Mutating an antibody Fv against a DUF7683 domain-containing protein

The target was a DUF7683 domain-containing protein from Bacteroidota.

Target sequence: MNIVREIVAYQKEGDKFIDSVEIDLSIEKLIEILNVNIEDDPGVYLVYEIDKKQFFKLLELAPELSKINFDEGAIYYECSEIK

Starting Fv, with the heavy and light chains each numbered sequentially: VH: QVQLVQSGAEVKKPGASVKVSCKASGYNFRHHEISWVRQAPGQGLEWMGVIDYDGDTAYAQKLQGRVTMTTDTSTSTAYMELRSLRSDDTAVYYCARLMRSRRGVWGQGTTVTVSS VL: DIQMTQSPSSLSASVGDRVTITCRASEDIYKFLSWYQQKPGKAPKLLIYAADKLKTGVPSRFSGSGSGTDFTLTISSLQPEDFATYYCQQFYDLVTFGQGTKLEIK

Predicted structure:
């Protein structure tokens, strides 16, 4: 089962896609950074809106996120689970 | 803005096939799956299946063997073909993004009428 | 196959009423549930994602709650434009819709 985890930027108005970056972080790191309630989402499959503090923590672990301009969009963590 | 635009209405006879298109715009087609859902007159929503960006599919068991879903990534278009049509296949057919999405994007619907 | 059962199948209510609609999953789907509103002749419209998160632009009188197998959609003060059919949808294992709840004006 291939799981694709991404940080995605959308326009703040109208929700138009801007860009995305695939990330490869452990579930443990994602739970910590995204403040996941493990009773509700132990595999971190749900969508989470990313604030600036969270974005910079993710950027420290995944430098490829420098492609995304945090201030130009609404930033989300999204997971694509493909069976 | 994210849009799914579907092909026009179809009228078919029993035994024929129909192929409905769904063109996506305003997002990266390679990031997201497309589901197909139908709704017979006066009835609820029935999920038909899904195709992901790699072309991998899963179909509702009721339709297995009669449905084929494909994509053309060069045109950002998904297709659903339903074969061996019966009168109870008369429905509005939707393409939609239903999995893990906060967007809830649906096409406008395509009416398929199957009558003898 | 995950079955989704909505209650009630139909409901009559007046403007200003508080309305609750429930959805039960046949197995644990955690918070992998969406709520949709559909008006005649139109495609469904997303209201709530991830069980309790309001889609941008949806009025705050709508709210969702629940986790696991039991979920609720609440409209805190019913408005004329809220008369529609409502569906829950799981996305934990493929997709299944509830049978729908038709909300009619009293």
């Amino acid at each position: 089962m291939n799981i694709v985890r991404e940080i995605v930027a959308y326009q703040k108005e109208g929700d138009k896609f801007i860009d995305s970056v695939e990330i490869d972080l452990s579930i443990e790191k994602l739970i910590e950074i995204l403040n996941v309630n493990i009773e509700d989402d132990p595999g971190v499959y749900l969508v989470y809106e990313i604030d600036k503090k969270q974005f910079f923590k993710l950027l420290e672990l995944a430098p490829e996120l420098s492609k995304i301009n945090f201030d130009e969009g609404a930033i989300y963590y999204e997971c694509s689970e493909i069976k | 803005q994210v849009q799914l635009v579907q092909s026009g209405a179809e009228v078919k006879k029993p035994g024929a096939s129909v192929k409905v298109s769904c063109k996506a715009s305003g997002y990266n087609f390679r990031h997201h799956e497309i589901s197909w859902v139908r709704q017979a007159p006066g009835q609820g929503l029935e999920w038909m299946g899904v195709i992901d960006y790699d072309g991998d599919t899963a179909y509702a068991q009721k339709l297995q063997g009669r449905v084929t879903m494909t994509t053309d990534t060069s045109t950002s278009t998904a297709y659903m073909e339903l074969r061996s049509l019966r009168s109870d296949d008369t429905a509005v057919y939707y393409c939609a993004r239903l999995m893990r999405s906060r967007r809830g994007v649906w096409g406008q619907g395509t009416t398929v009428t199957v009558s003898s | 196959d995950i079955q989704m059962t909505q209650s009630p199948s139909s409901l009559s209510a007046s403007v200003g009423d508080r309305v609750t609609i429930t959805c039960r999953a046949s197995e644990d789907i955690y918070k992998f549930l969406s709520w949709y509103q559909q008006k005649p002749g139109k495609a469904p419209k997303l209201l709530i994602y991830a069980a309790d998160k309001l889609k941008t632009g949806v009025p705050s009188r709508f709210s969702g709650s629940g986790s696991g197998t039991d979920f609720t959609l609440t409209i805190s003060s019913l408005q004329p434009e809220d008369f529609a059919t409502y569906y829950c949808q799981q996305f934990y294992d493929l997709v299944t819709f509830g049978q729908g709840t038709k909300l009619e004006i009293k």

All structures and binding effects described here were predicted by computation, and none was measured.

Variant 1. Heavy R103F/light Y30N was predicted to bind far worse than the starting Fv, which remained the current lead. Heavy R103, in CDR-H3, had packed against target Y10 and formed a salt bridge with target D15, while light Y30, in CDR-L1, had rested on target D40 and P42. The mutations removed a charge from one site and an aromatic ring from the other, and no reliable complex emerged to show which mattered.

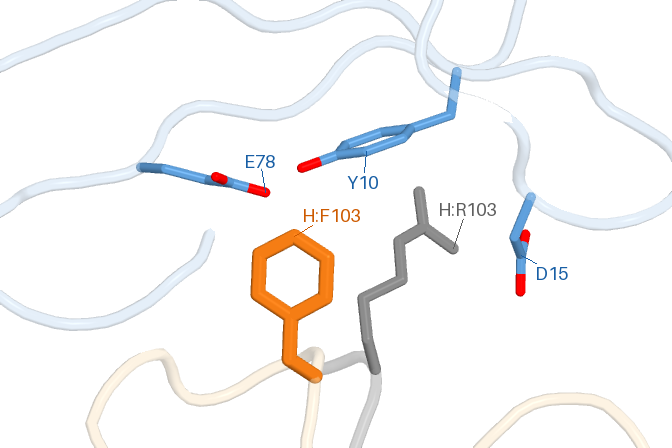
Heavy R103F near target Y10, D15 and E78, laid onto the earlier design's pose, with the old side chain gray, the new one orange and target residues blue. In every panel, a dashed line is a polar contact in that particular model; the discussion ignores those that don't recur across predictions.

Variant 2. Heavy R103M/light Y30L/light F32V was also expected to be a much weaker binder. Methionine could not replace the salt bridge to target D15, and CDR-L1 gave up both the ring on target P42 and the F32 ring on target Y45 and L46. Smaller aliphatic side chains may have covered this surface poorly, but the binding mode was too uncertain to tell.

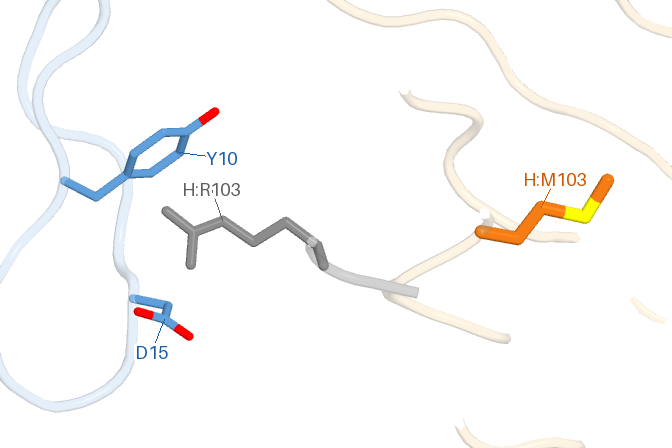
Heavy R103M near target Y10 and D15, laid onto the earlier design's pose.

Variant 3. Heavy D56S/light Y30N was predicted to be strongly deleterious, and its position on the target was unresolved. Heavy D56, in CDR-H2, had only grazed target I82. Suspicion therefore fell on the loss of light Y30, common to all the variants so far, since aromatic rings pack well against prolines such as target P42.

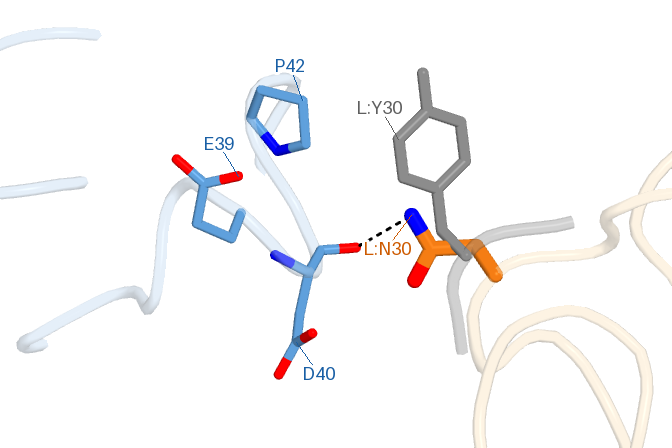
Light Y30N beside target E39, D40 and P42.

Variant 4. Heavy H32R/R103L was expected to enhance affinity greatly and became the current lead. In CDR-H1, H32 had hardly reached target E78, whereas the longer, positively charged arginine formed salt bridges with target E6 and E78 and a hydrogen bond to target S80. Heavy L103 gave up the salt bridge to target D15 but still packed there and on Y10, and heavy Y53 gained contact with target V4. The new arginine network was a plausible source of the gain, although neither mutation was tested alone.

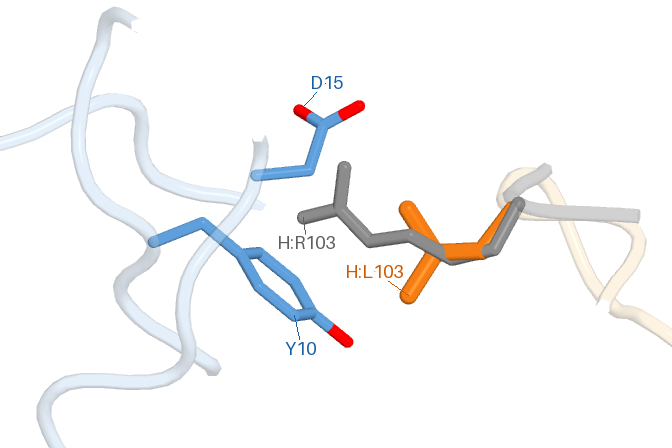
Heavy R103L beside target Y10 and D15.

Variant 5. Heavy R100L/light K31L was predicted to bind much worse than the current lead. In CDR-H3, leucine still packed around target C79 but could not reproduce the hydrogen bond from R100 to the backbone of target E81. In CDR-L1, L31 touched target D40 and L46 but lacked the lysine's salt bridge to D40. Other light-chain contacts with target P42, L46 and V47 also disappeared. Nonpolar packing apparently did not compensate for the lost polar bonds.

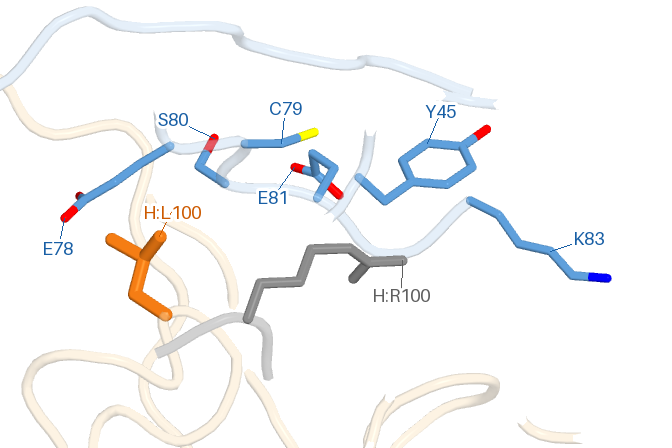
Heavy R100L among target Y45, E78, C79, S80 and E81.

Variant 6. Heavy M99A/light T56I was expected to reduce affinity. Shortening M99 in CDR-H3 removed its packing on target I82, while position 56 in CDR-L2 stayed at the fringe near target D15. Heavy H31 lost a hydrogen bond to target E22, light Y30 left target P42, and light K53 lost its bond to the target V47 backbone. These scattered losses suggested a small shift of the whole interface.

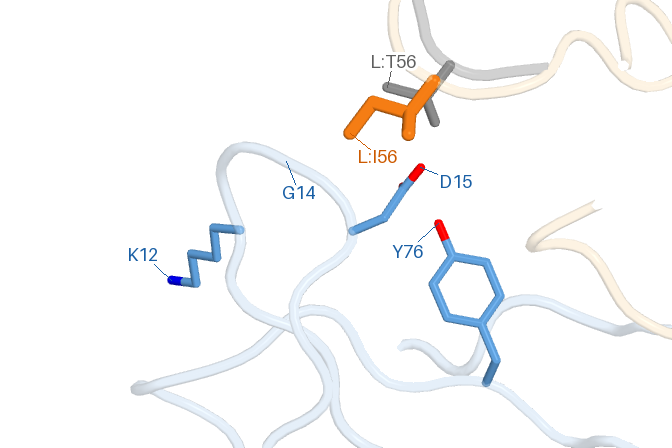
Light T56I near target K12, G14, D15 and Y76.

Variant 7. Heavy Y27L/heavy S101T/light F32Y was predicted to be beneficial, and all three mutations were carried forward. Light Y32 kept the ring's packing on target Y45 and L46 and added a hydrogen bond to target D41, a natural partner for its hydroxyl. Heavy L27 in CDR-H1 only brushed target F17, as tyrosine had, and heavy T101 in CDR-H3 came just within reach of target V47. Heavy Y53 left target V4, but heavy V2 met target D15, heavy N28 packed on target F17, and heavy G26 formed a backbone hydrogen bond with F17. Either chain could have supplied the gain.

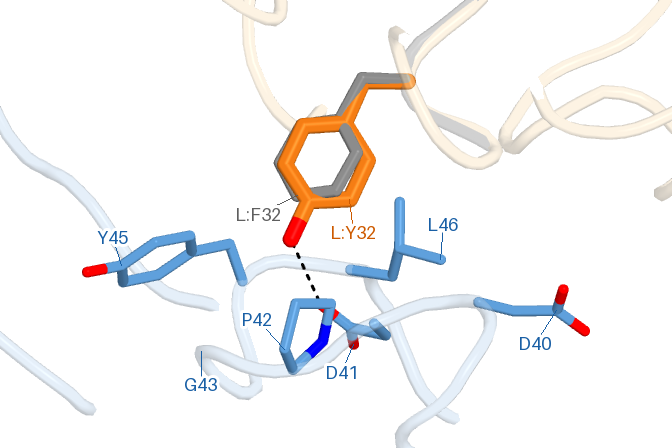
Light F32Y beside target D41, Y45 and L46.

Variant 8. Heavy L27M/light Y30S/light K31F was expected to be a far weaker binder than the new lead and gave no dependable model of the complex. Heavy L27 had made little contact, but light Y30 and K31 had held the target loop at D40 and P42. Removing both the ring and the positive charge probably left that acidic loop without suitable partners.

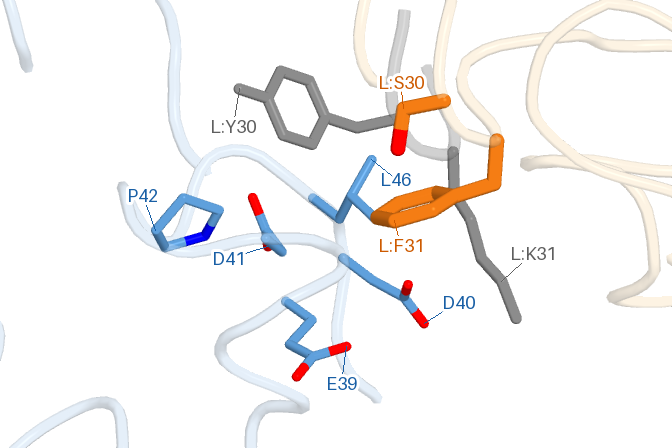
Light K31F and Y30S near target E39, D40, D41 and P42.

Variant 9. Heavy T101I/heavy R102K/light Y32F was predicted to be highly deleterious, with no trustworthy binding mode. In CDR-H3, T101 had been marginal, whereas R102 had lain against target Y10, V47 and Y76 and formed a salt bridge with target D15. Lysine kept the charge but lacked the flat guanidinium group that suits aromatic neighbors. Light Y32F also removed the hydroxyl near target D41, though earlier leads had docked without it.

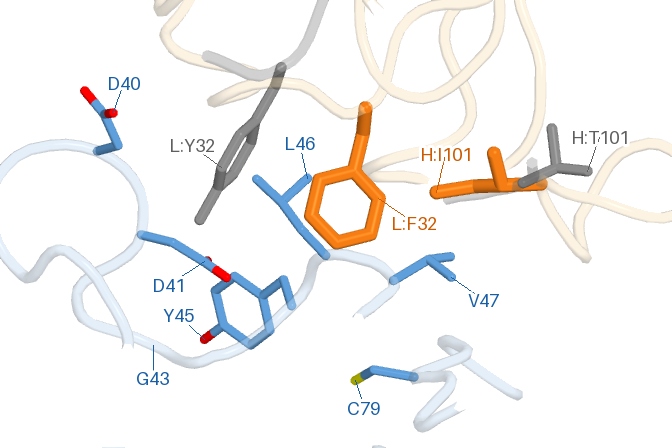
Light Y32F and heavy T101I with target D41, Y45, L46, V47 and C79.

Variant 10. Heavy V50I/R102K/L103H was expected to reduce affinity sharply. Heavy K102 retained the salt bridge to target D15 and contact with Y76 but lost Y10 and V47, suggesting that charge alone was insufficient. Heavy I50 in CDR-H2 packed more closely on target I82, and heavy H103 reached target Y10. Despite these additions, the hydrogen bonds from heavy G26 and R100 to the backbones of target F17 and C79 were lost.

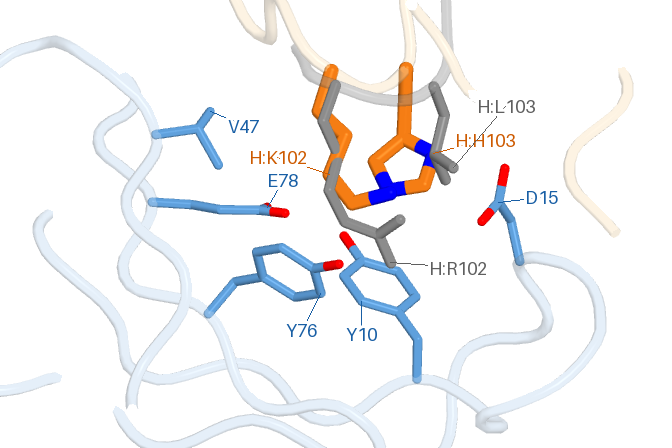
Heavy R102K and L103H among target Y10, D15, V47 and Y76.

Variant 11. Heavy R102L/light A50Y was predicted to bind far worse, and the Fv could not be placed with confidence. Leucine removed the charge facing target D15. In CDR-L2, tyrosine added considerable bulk where the small A50 had fitted against target L46. A lost salt bridge, crowding or both could have been responsible.

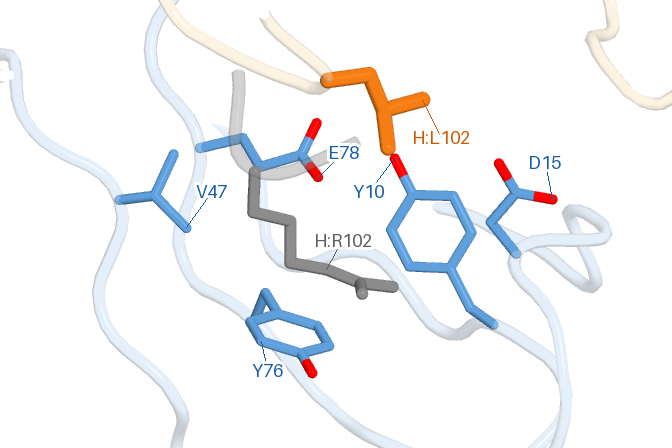
Heavy R102L near target Y10, D15, V47 and Y76.

Variant 12. Heavy M99Q/light K55R was expected to be a stronger binder and took over as the current lead. By this stage heavy M99 in CDR-H3 had no persistent contact with the target, nor did light K55 in CDR-L2, and neither replacement made any. The contacts did not explain the improvement.

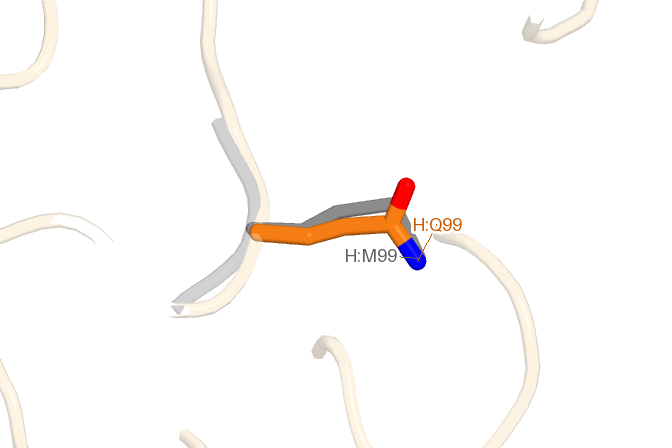
Heavy M99Q, with no target residue close enough to be drawn.

Variant 13. Heavy L27V/L103Y was predicted to be strongly deleterious relative to that lead. Heavy Y103 packed on target Y10 in place of D15, and the shorter V27 no longer reached target F17. Heavy G26 and N28 also lost their hold on F17. Heavy R100 gained a salt bridge to target E81 but lost its bond to the target C79 backbone. New contacts with target M1 and P42 apparently could not offset these losses.

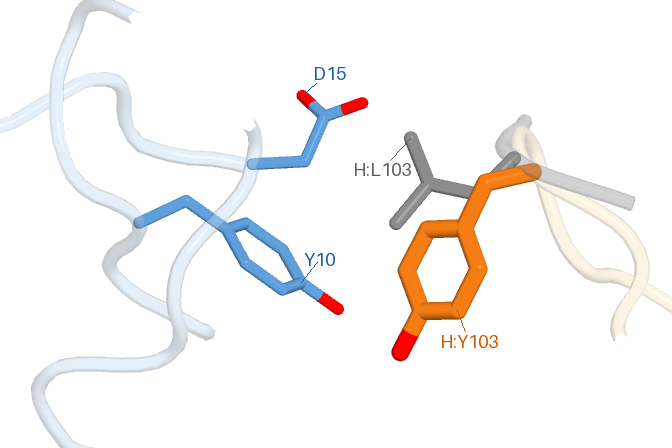
Heavy L103Y beside target Y10 and D15.

Variant 14. For heavy L103R/light Y30G, the prediction was weaker binding. The restored arginine regained its salt bridge to target D15, bonded to that residue's backbone and packed on target Y10. Glycine, however, left light position 30 with only faint contact at target E39 and D40. Light Y32 picked up target P42 and G43, while heavy G26 lost its bond to target F17. The missing Y30 ring may have outweighed the recovered charge pair.

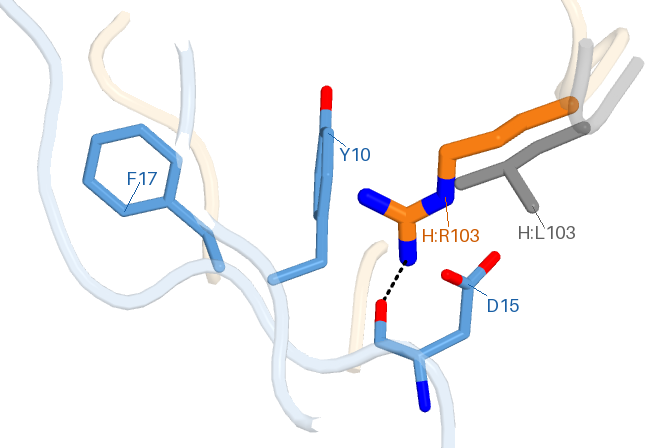
Heavy L103R with target Y10, D15 and F17.

Variant 15. Heavy N28S/L103N was expected to lower affinity substantially. In CDR-H1, the shorter S28 still packed on target F17 but lost the asparagine's hydrogen bond to target S20. Heavy N103 only skimmed target Y10 and D15, and the backbone bond between heavy G26 and target F17 disappeared again. Both mutations seemed to loosen the hold on this target loop.

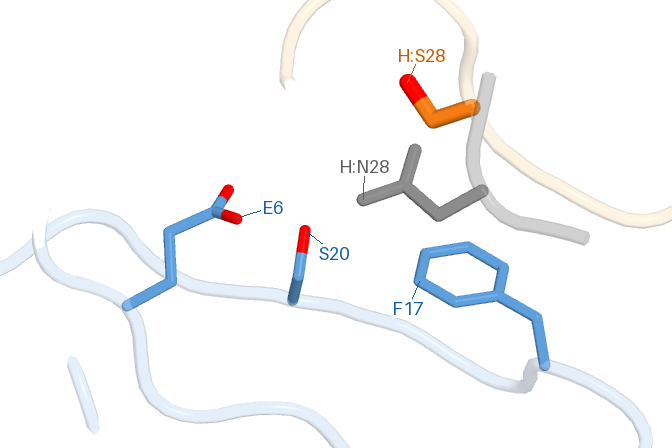
Heavy N28S near target E6, F17 and S20.

Variant 16. Heavy D52L/R100L was predicted to bind much worse. In CDR-H2, D52 had packed on target I82, but leucine made no lasting contact despite being more hydrophobic. Heavy L100 kept packing on target Y45 and C79 but lost the hydrogen bonds to the backbone of target C79 and E81. Light K53 again let go of target V47. Together with variant 5, this suggested that heavy position 100 needed a long hydrogen-bond donor.

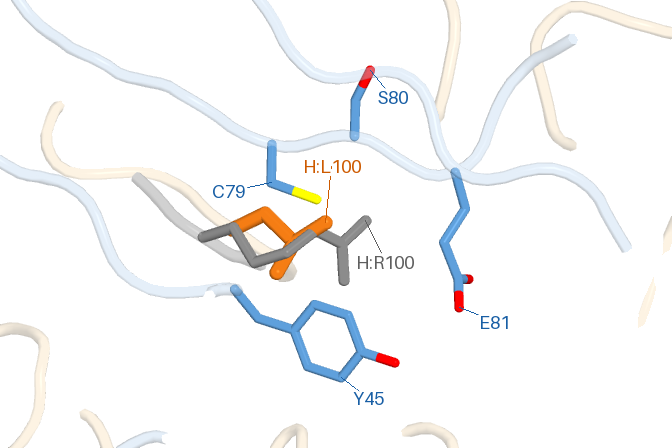
Heavy R100L against target Y45, C79, S80 and E81.

Variant 17. Heavy N28D/R32H/T101S was expected to be a far weaker binder. Returning to H32 erased the salt bridges to target E6 and E78 and the hydrogen bond to target S80. Heavy D28 preserved its contacts with target F17 and S20 but put a negative charge near target E6. Heavy S101 lost a faint contact with target V47, and heavy G26 and H31 lost theirs with target F17 and E6. Trading attraction for repulsion on this acidic surface was the likeliest explanation.

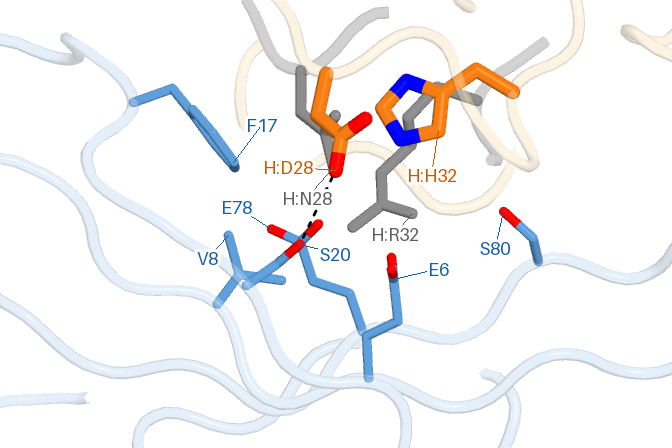
Heavy N28D and R32H near target E6, F17, S20, E78 and S80.

The best design was variant 12, which carried heavy Y27L/H32R/M99Q/S101T/R103L and light F32Y/K55R. It was predicted to bind far better than the starting Fv, with a confidently modelled interface.

Final sequence: VH: QVQLVQSGAEVKKPGASVKVSCKASGLNFRHREISWVRQAPGQGLEWMGVIDYDGDTAYAQKLQGRVTMTTDTSTSTAYMELRSLRSDDTAVYYCARLQRTRLGVWGQGTTVTVSS VL: DIQMTQSPSSLSASVGDRVTITCRASEDIYKYLSWYQQKPGKAPKLLIYAADKLRTGVPSRFSGSGSGTDFTLTISSLQPEDFATYYCQQFYDLVTFGQGTKLEIK

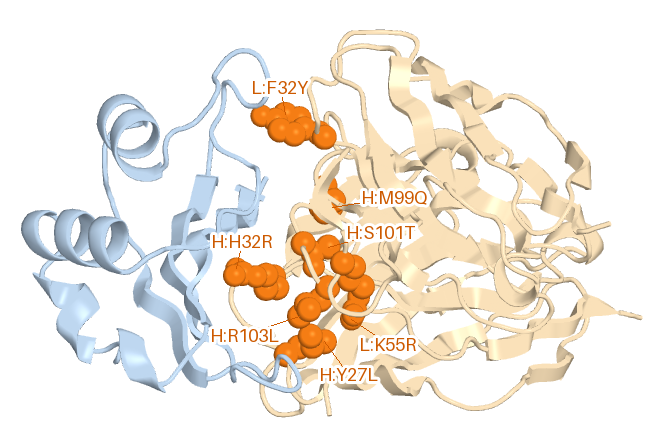
The final complex, with the target pale blue, the binder pale orange and side chains that differ from the start as orange spheres.

On the heavy chain, the predictions favored arginines with both charge and reach: R32 between target E6 and E78, R100 along the backbone of target C79 and E81, and R102 against target D15, Y10 and Y76. They also favored N28 beside target F17 and S20, with the G26 backbone bonded to F17. Leucine at heavy 103 belonged to the best combination, although its own contribution was never isolated.

On the light chain, the predictions favored tyrosine at 30 against target P42, lysine at 31 against target D40, and tyrosine at 32 to bond with target D41 while covering Y45 and L46. The small A50 and aromatic F91 also packed on target L46, with light K53 bonded to the target V47 backbone.

The changes to avoid, judged from variants that each combined mutations, were removing the light Y30 ring, replacing heavy R32, R100, R102 or light K31, adding bulk at light 50, and placing an acid near target E6. Overall, the predictions favored positive side chains at the target's acidic sites and aromatic rings on its P42 to L46 loop.